The target is a DUF11 domain-containing protein from Balneolaceae.

Target sequence: MKHLFFLTVLLLSSAAVVTAQDAAVSSELKAYLITVDENGNENATEVTEVEPGQTIEYRLTYQNNLPEGISDLTPILPIPLEMIYQEGSADPEVSKVSLTQNEQDFQEIPITREVTLQNGEVEEQVVPASEYRRLQWVIPSLQSGESITLSARAKVIEN

Starting binder sequence: MRRRPFEELDEIAQQFSLFQALKSAKGSSKAIREQIKELRKEVKERAEKNEEKFGWMLEELEEEEEEQ

Predicted structure:
Amino acid sequence: MKHLFFLTVLLLSSAAVVTAQDAAVSSELKAYLITVDENGNENATEVTEVEPGQTIEYRLTYQNNLPEGISDLTPILPIPLEMIYQEGSADPEVSKVSLTQNEQDFQEIPITREVTLQNGEVEEQVVPASEYRRLQWVIPSLQSGESITLSARAKVIEN
Amino acid sequence: MRRRPFEELDEIAQQFSLFQALKSAKGSSKAIREQIKELRKEVKERAEKNEEKFGWMLEELEEEEEEQ
Repeated sequence: MKHLFFLTVLLLSSAAVVTAQDAAVSSELKAYLITVDENGNENATEVTEVEPGQTIEYRLTYQNNLPEGISDLTPILPIPLEMIYQEGSADPEVSKVSLTQNEQDFQEIPITREVTLQNGEVEEQVVPASEYRRLQWVIPSLQSGESITLSARAKVIEN
Repeated sequence: MRRRPFEELDEIAQQFSLFQALKSAKGSSKAIREQIKELRKEVKERAEKNEEKFGWMLEELEEEEEEQ
């Protein structure tokens, strides 16, 4: 006599209950659609999808969950490829930016480069915000239990 | 109309931004150093799975100096 046990192995993974420990620093990134009503008042609505021509405000919040302070916290906000940074919109003001051609190289604004014109003249031109790929801030101090929110705006490229 | 999700501003972008912010901070405690180590590991794994989009992050995740 041959017997074939159909073994239904229900692996109750007693996977350890992952007790998430509180992070030393918490961060949160959110995106808001900015609209202006007929009176010139701005309205911000949290969104997860965007459409061409929309102005989006990114909000990056850090919280220090430690009993001691942190010095020189240096947040970086990447600008999505389909968007263009709205110059002057960062709050606080950005310290440095990086460009598409070298995203790891942070430079103080305004950034200039030499351009050879069609007539052969060489001109220094300011690099436009459309080439900004990452924004960088320096937060000199973030005390125990303190939070800070950084923001910047970008416009979704139109097709 | 193309739908444009926030892929670059999703979890990997948040983790990478936090890693960079913490790595430059001064007076870091053991808890911060451990968080940096965990973030480096998680971001590296995700960036290797999508090198086309995120491969540029890998250079910044490497340690530049050996320290005591």

All structures and effects on binding described here are computed by a structure prediction model, not measured in a laboratory.

The first step is M1V, at the tip of the binder's N-terminal loop, where Met1 only grazes the target's Pro52. The variant is about as good a predicted binder as the starting design. Val1 brushes the target's Glu51 and Pro52, and is probably too peripheral to matter. The starting design remains the parent, the best design so far, on which the next mutation is made.

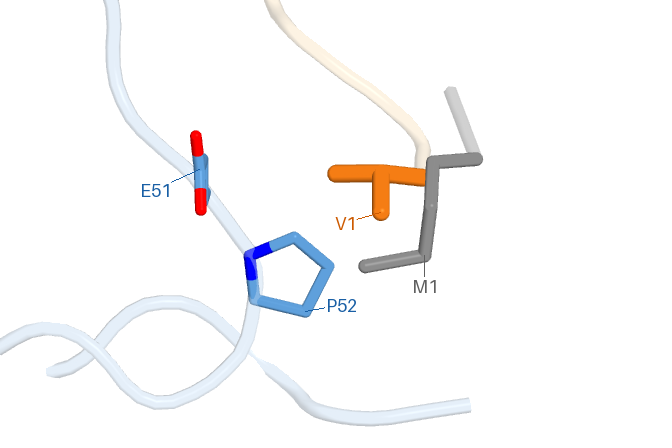
M1V beside Glu51 and Pro52, with the old side chain in gray, the new one in orange and the target's residues in blue. In every panel, a dashed line is a polar contact in that particular model; the description keeps to bonds found in a majority of the models.

I32N alters binder helix 2, where Ile32 rests against Leu66 and Ile70 in a target loop. By the model, this variant is far less likely to bind, and it is dropped. No reliable pose emerges, so there are no new contacts to inspect. A reasonable inference is that a polar amide cannot replace isoleucine's hydrocarbon against these nonpolar side chains.

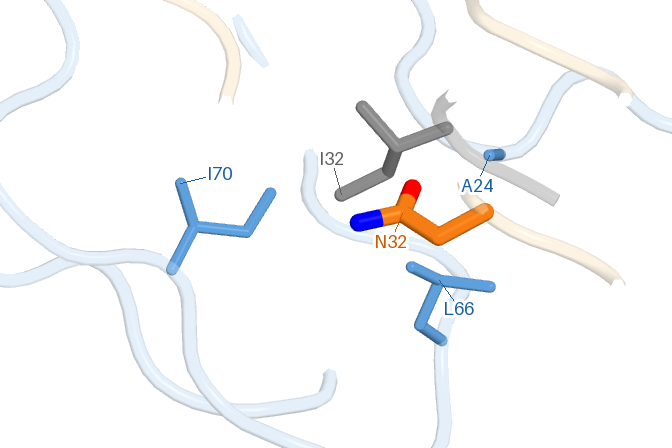
I32N laid onto the parent's pose, with the target's Ala24, Leu66 and Ile70.

In helix 3, W56K replaces a tryptophan that lies against the target's Arg134 and hydrogen-bonds through its backbone to Gln104. The modelled likelihood of binding hardly moves, so the parent stays. Lys56 leans on the target's Glu103 instead, and the binder's Phe6 gains a backbone hydrogen bond with the target's Thr48. Either the indole ring contributes little or the new contacts offset its loss.

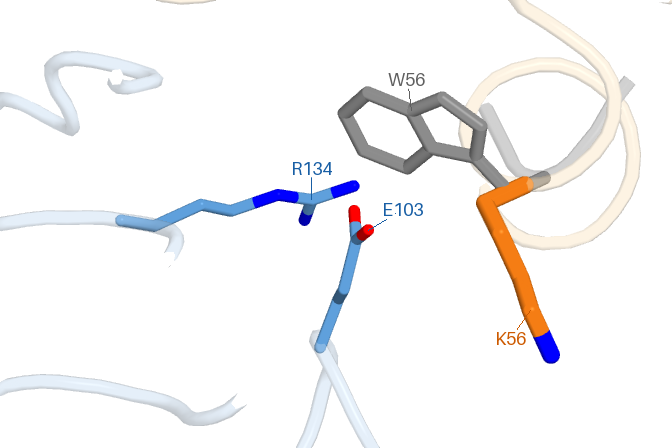
W56K with the target's Glu103 and Arg134.

W56M exchanges the same tryptophan, the neighbor of the target's Gln104 and Arg134, for a flexible nonpolar residue. The result is neither a better nor a poorer predicted binder, and is not kept. Met56 makes only glancing contact with the target's Glu103, Gln104 and Arg134. Together with the lysine variant, this suggests that position 56 bears little of the load.

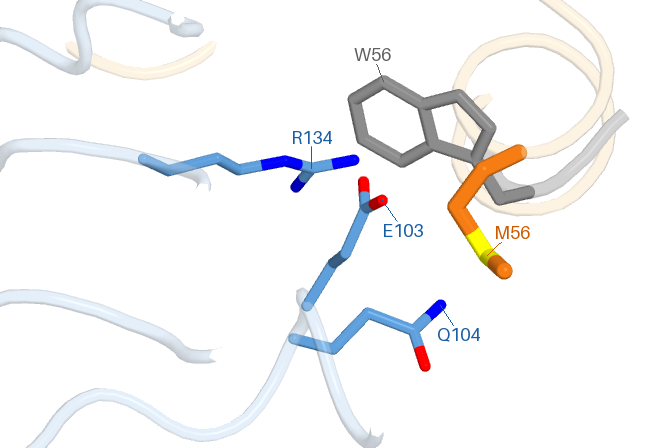
W56M with the target's Glu103, Gln104 and Arg134.

K26V falls in the loop after binder helix 1. Lys26 touches the target's Asp72, forms a salt bridge with it, and shares a backbone hydrogen bond with Ser71. The model finds the variant about as likely to bind as the parent, which is retained. Val26 loses the salt bridge but preserves the other contacts, while a new salt bridge joins the binder's Arg3 to the target's Glu51. The charge at position 26 appears dispensable.

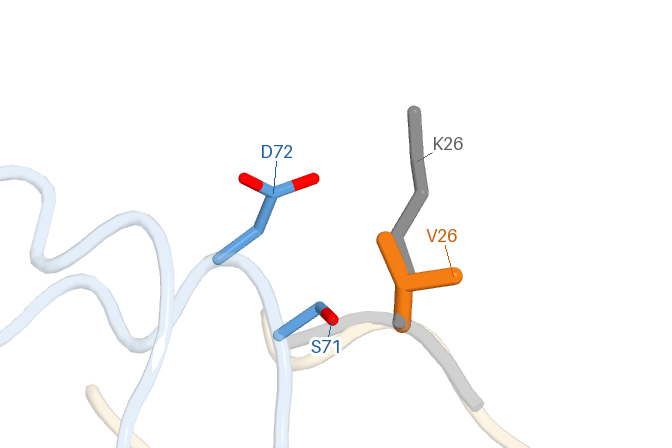
K26V beside the target's Ser71 and Asp72.

K26L puts a longer nonpolar side chain in place of the lysine that pairs with the target's Asp72. Predicted binding is again level, and the parent is unchanged. Leu26 still touches Asp72 and keeps the backbone bond to the target's Ser71. Both substitutions are probably tolerated because that bond needs no particular side chain, and because surface salt bridges often gain little over contact with water.

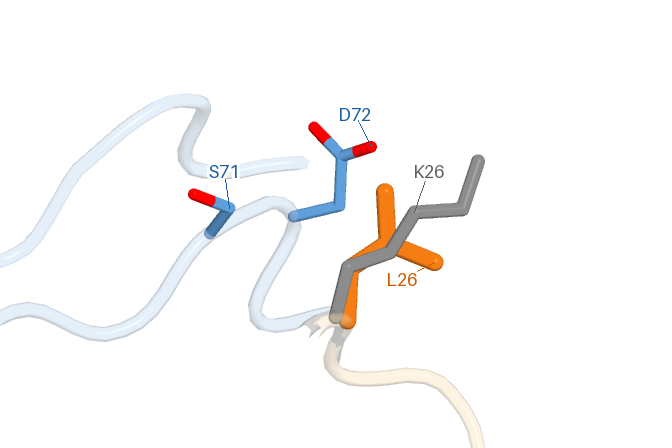
K26L beside the target's Ser71 and Asp72.

A21R changes a helix 1 alanine that nestles against the target's Tyr62, Leu73 and Pro75 and makes a backbone hydrogen bond with Thr74. The variant is a far poorer predicted binder and is discarded. The model cannot place it on the target with confidence. Most likely, a nonpolar recess that fits a methyl group offers neither room for arginine nor compensation for burying its charge.

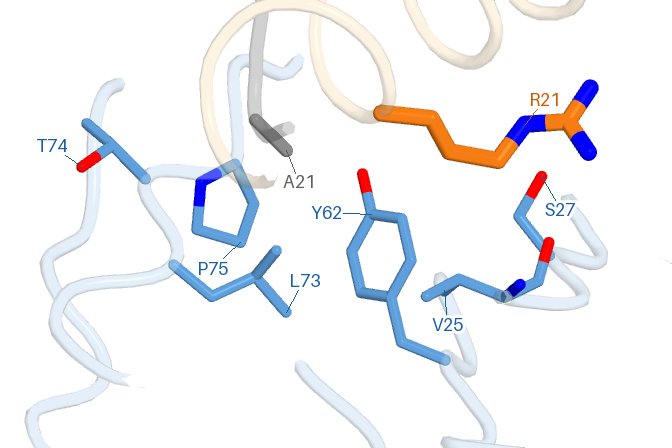
A21R laid onto the parent's pose, among the target's Val25, Ser27, Tyr62, Leu73, Thr74 and Pro75.

One residue earlier, Q20L replaces a glutamine that lies against the target's Ile76. Binding is about equally likely by the model, so Gln20 stays. Leu20 touches the same isoleucine, and nothing else shifts. The methylene groups of glutamine may already supply all the nonpolar contact this spot can use.

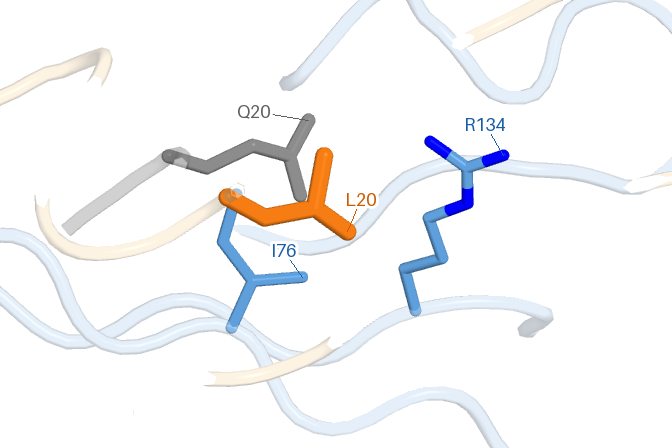
Q20L with the target's Ile76 and Arg134.

I32Y returns to the binder isoleucine that meets the target's Leu66 and Ile70, this time introducing an aromatic ring. A much poorer predicted binder results, and the parent stands. As with asparagine, the model finds no trustworthy pose. Since a small polar residue and a large aromatic one both fare badly, the site seems to need aliphatic character and a size close to isoleucine's.

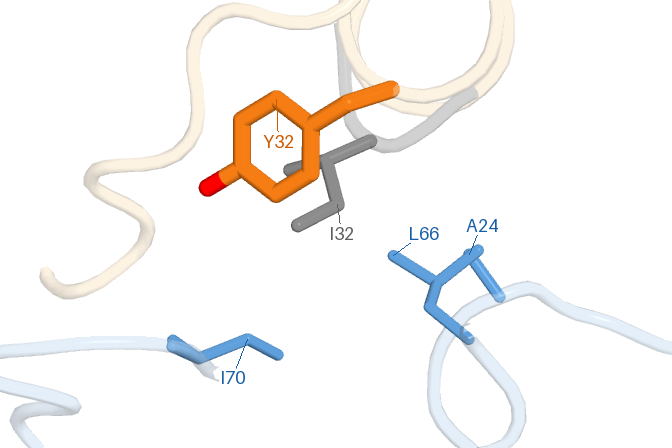
I32Y laid onto the parent's pose, with the target's Ala24, Leu66 and Ile70.

R4Q removes a positive charge from the N-terminal loop, where Arg4 skims the target's Glu49 and Val50. The model rates the chance of binding much the same, and the mutation is set aside. Gln4 lightly touches the target's Glu49 and Glu82. Although acidic residues are near, Arg4 has no salt bridge in this parent, so there is presumably little to lose.

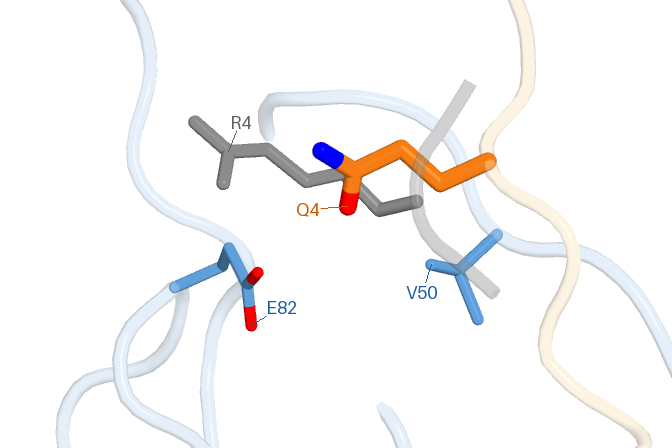
R4Q with the target's Val50 and Glu82.

Q14V acts on helix 1, where Gln14 contacts Leu29 in a target strand. As a predicted binder the variant is on a par with the parent, which it does not replace. Val14 maintains the contact with Leu29, suggesting that a short branched side chain serves here about as well as a longer amide.

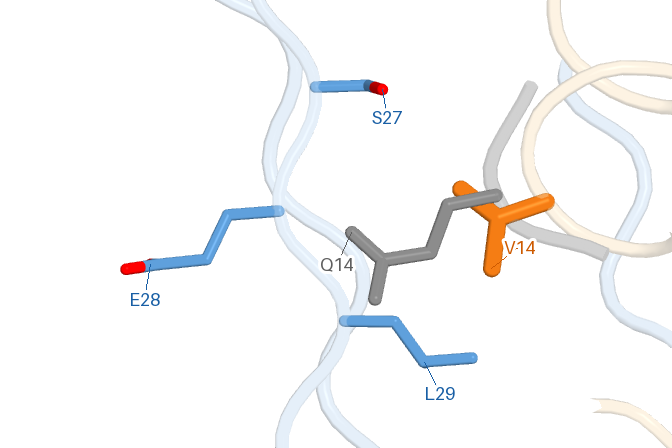
Q14V alongside the target's Ser27, Glu28 and Leu29.

P5N replaces a proline in the N-terminal loop that has only faint contact with the target's Glu82. This variant is a better predicted binder and becomes the parent. Asn5 itself merely brushes the target's Thr48 and Glu49, but its neighbors engage. The binder's Arg4 makes a backbone hydrogen bond with the target's Val50, and Arg3 forms a salt bridge with the target's Glu51. Elsewhere, the binder's Ala21 and Ser29 lose contact with the target's Tyr62 and Glu68, respectively. Proline's ring restricts the backbone, so removing it plausibly lets the loop lie along the target.

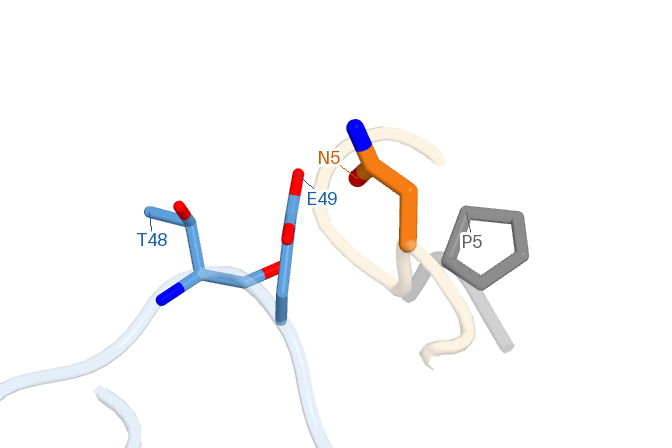
P5N near the target's Thr48 and Glu49.

L9F enlarges a side chain near the start of helix 1. In the parent, which now carries P5N, Leu9 touches the target's Pro80. The variant is far more likely to bind, by the model, and P5N+L9F is carried forward. Phe9 spans the target's Pro78 and Pro80, and the binder's Asp10 gains a hydrogen bond to the target's Tyr58. Aromatic faces stack well on proline rings, which probably explains why phenylalanine suits this patch.

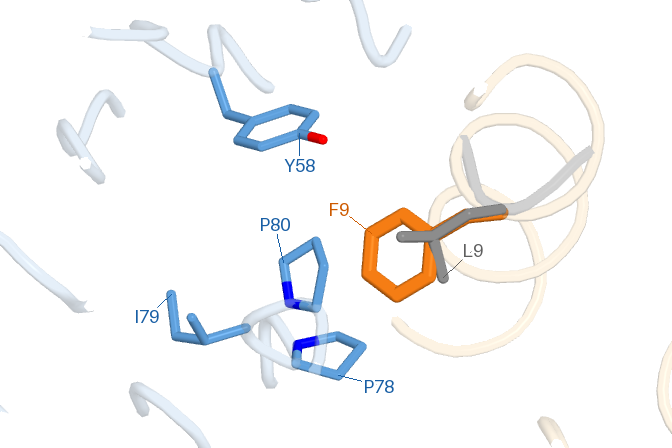
L9F with the target's Tyr58, Pro78, Ile79 and Pro80.

Next door in helix 1, E8A shortens a glutamate that has no consistent contact with the target. The model makes this variant far less likely to bind, so Glu8 is kept. Ala8 sits against the target's Thr48, with backbone hydrogen bonds to Thr48 and Tyr58. The binder's Phe6 switches its backbone pairing from the target's Thr48 to Val50, displacing Arg4. The target's Glu49 gains a hydrogen bond from the binder's Asn5 but loses its salt bridge with Arg3. The segment has thus slipped by two residues. Glu8 may favor the parent's alignment because its long, charged side chain fits the alternative poorly.

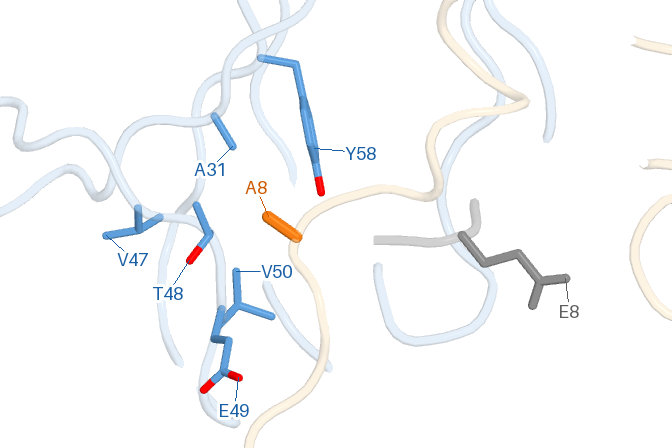
E8A with the parent laid onto the new pose, near the target's Ala31, Val47, Thr48, Glu49, Val50 and Tyr58.

Q20E puts a negative charge where the binder's Gln20 meets the target's Ile76. It gives a comparable predicted binder and is not adopted. Glu20 keeps the contact with Ile76, though the salt bridge from the binder's Lys26 to the target's Asp72 disappears. Glutamine, leucine and glutamate all serve, so the carbon stem probably matters more than the tip.

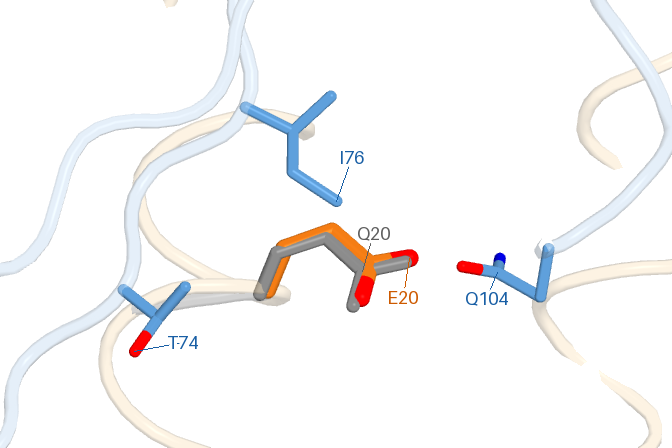
Q20E with the target's Thr74, Ile76 and Gln104.

R3D reverses a charge in the N-terminal loop, where Arg3 lies against the target's Glu49 and Glu51 and forms salt bridges with them. By the model, the variant is about as likely to bind as before, and the parent stays. Asp3 ends up near the like-charged Glu82 of the target, and the binder's Asp10 loses its bond to the target's Tyr58. These changes look unfavorable and do not explain the level outcome, though charges at a chain end may be well screened by water.

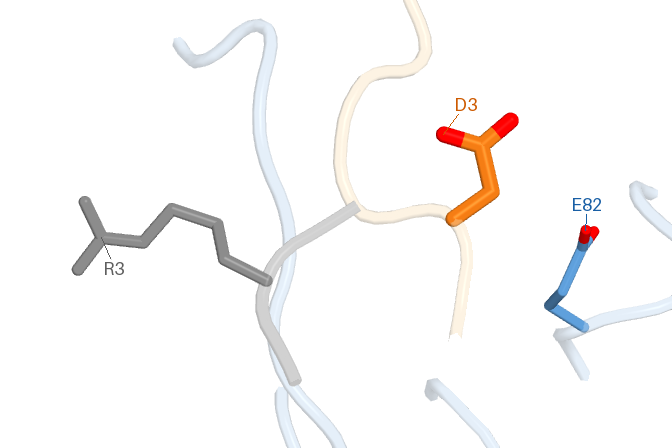
R3D with the parent laid onto the new pose, near the target's Glu82.

Q14D shortens a helix 1 glutamine that, in the current parent, runs along the target's Ser27, Glu28 and Leu29 and hydrogen-bonds to the backbone of Ser27 and Leu29. The predicted likelihood of binding is essentially unchanged, so Gln14 remains. Asp14 touches the same stretch, trading the backbone bonds for a hydrogen bond to the serine, and the binder's Ala21 regains contact with the target's Tyr62. As with valine, general contact with this strand seems sufficient.

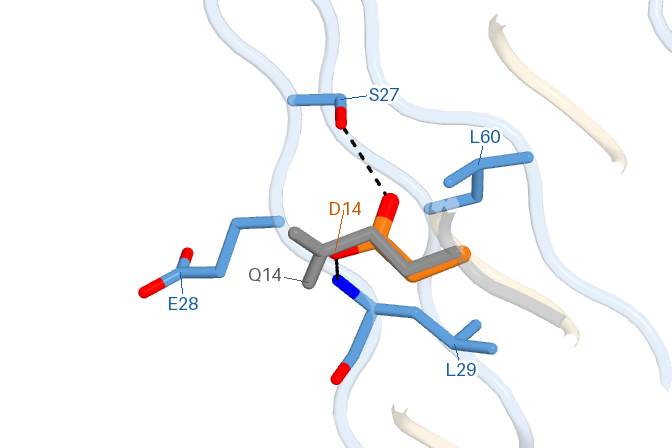
Q14D with the target's Ser27, Glu28, Leu29 and Leu60.

The best design overall is P5N+L9F, a far better predicted binder than the starting design, with a confidently modelled interface.

Final binder sequence: MRRRNFEEFDEIAQQFSLFQALKSAKGSSKAIREQIKELRKEVKERAEKNEEKFGWMLEELEEEEEEQ

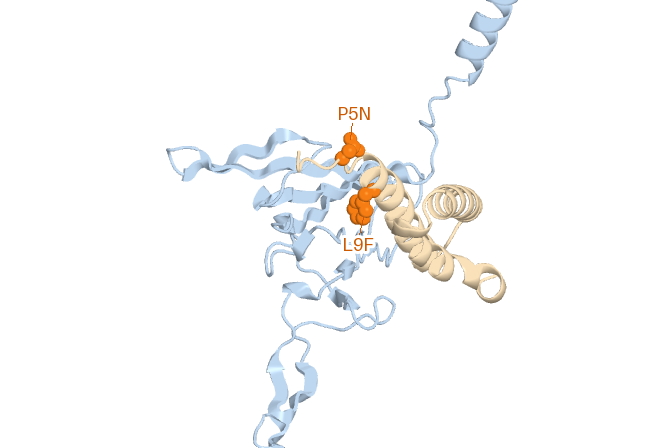
The final complex, with the target in pale blue, the binder in pale orange and the side chains of P5N+L9F as orange spheres.

Against this target, the predictions favor closely fitted nonpolar side chains. They prefer an aromatic ring at binder position 9, over the target's Pro78 and Pro80; a small residue such as alanine at 21, against Leu73 and Pro75; and an aliphatic one such as isoleucine at 32, against Leu66 and Ile70. The binder's Phe6, Leu18 and Leu22 extend this nonpolar surface, while its Ser17, Ser24 and Gln35 hydrogen-bond to the target's backbone, although no mutation tests these positions.

The predictions also favor an N-terminal loop that pairs the backbone of binder residues 4 and 6 with the target's Val50 and Thr48, an arrangement seen with asparagine at 5 and glutamate at 8. They argue against proline at 5, alanine at 8, arginine at 21, and asparagine or tyrosine at 32. Binder positions 1, 3, 4, 14, 20, 26 and 56 tolerate the substitutions tried, which suggests that predicted binding depends more on shape and backbone alignment than on any single salt bridge.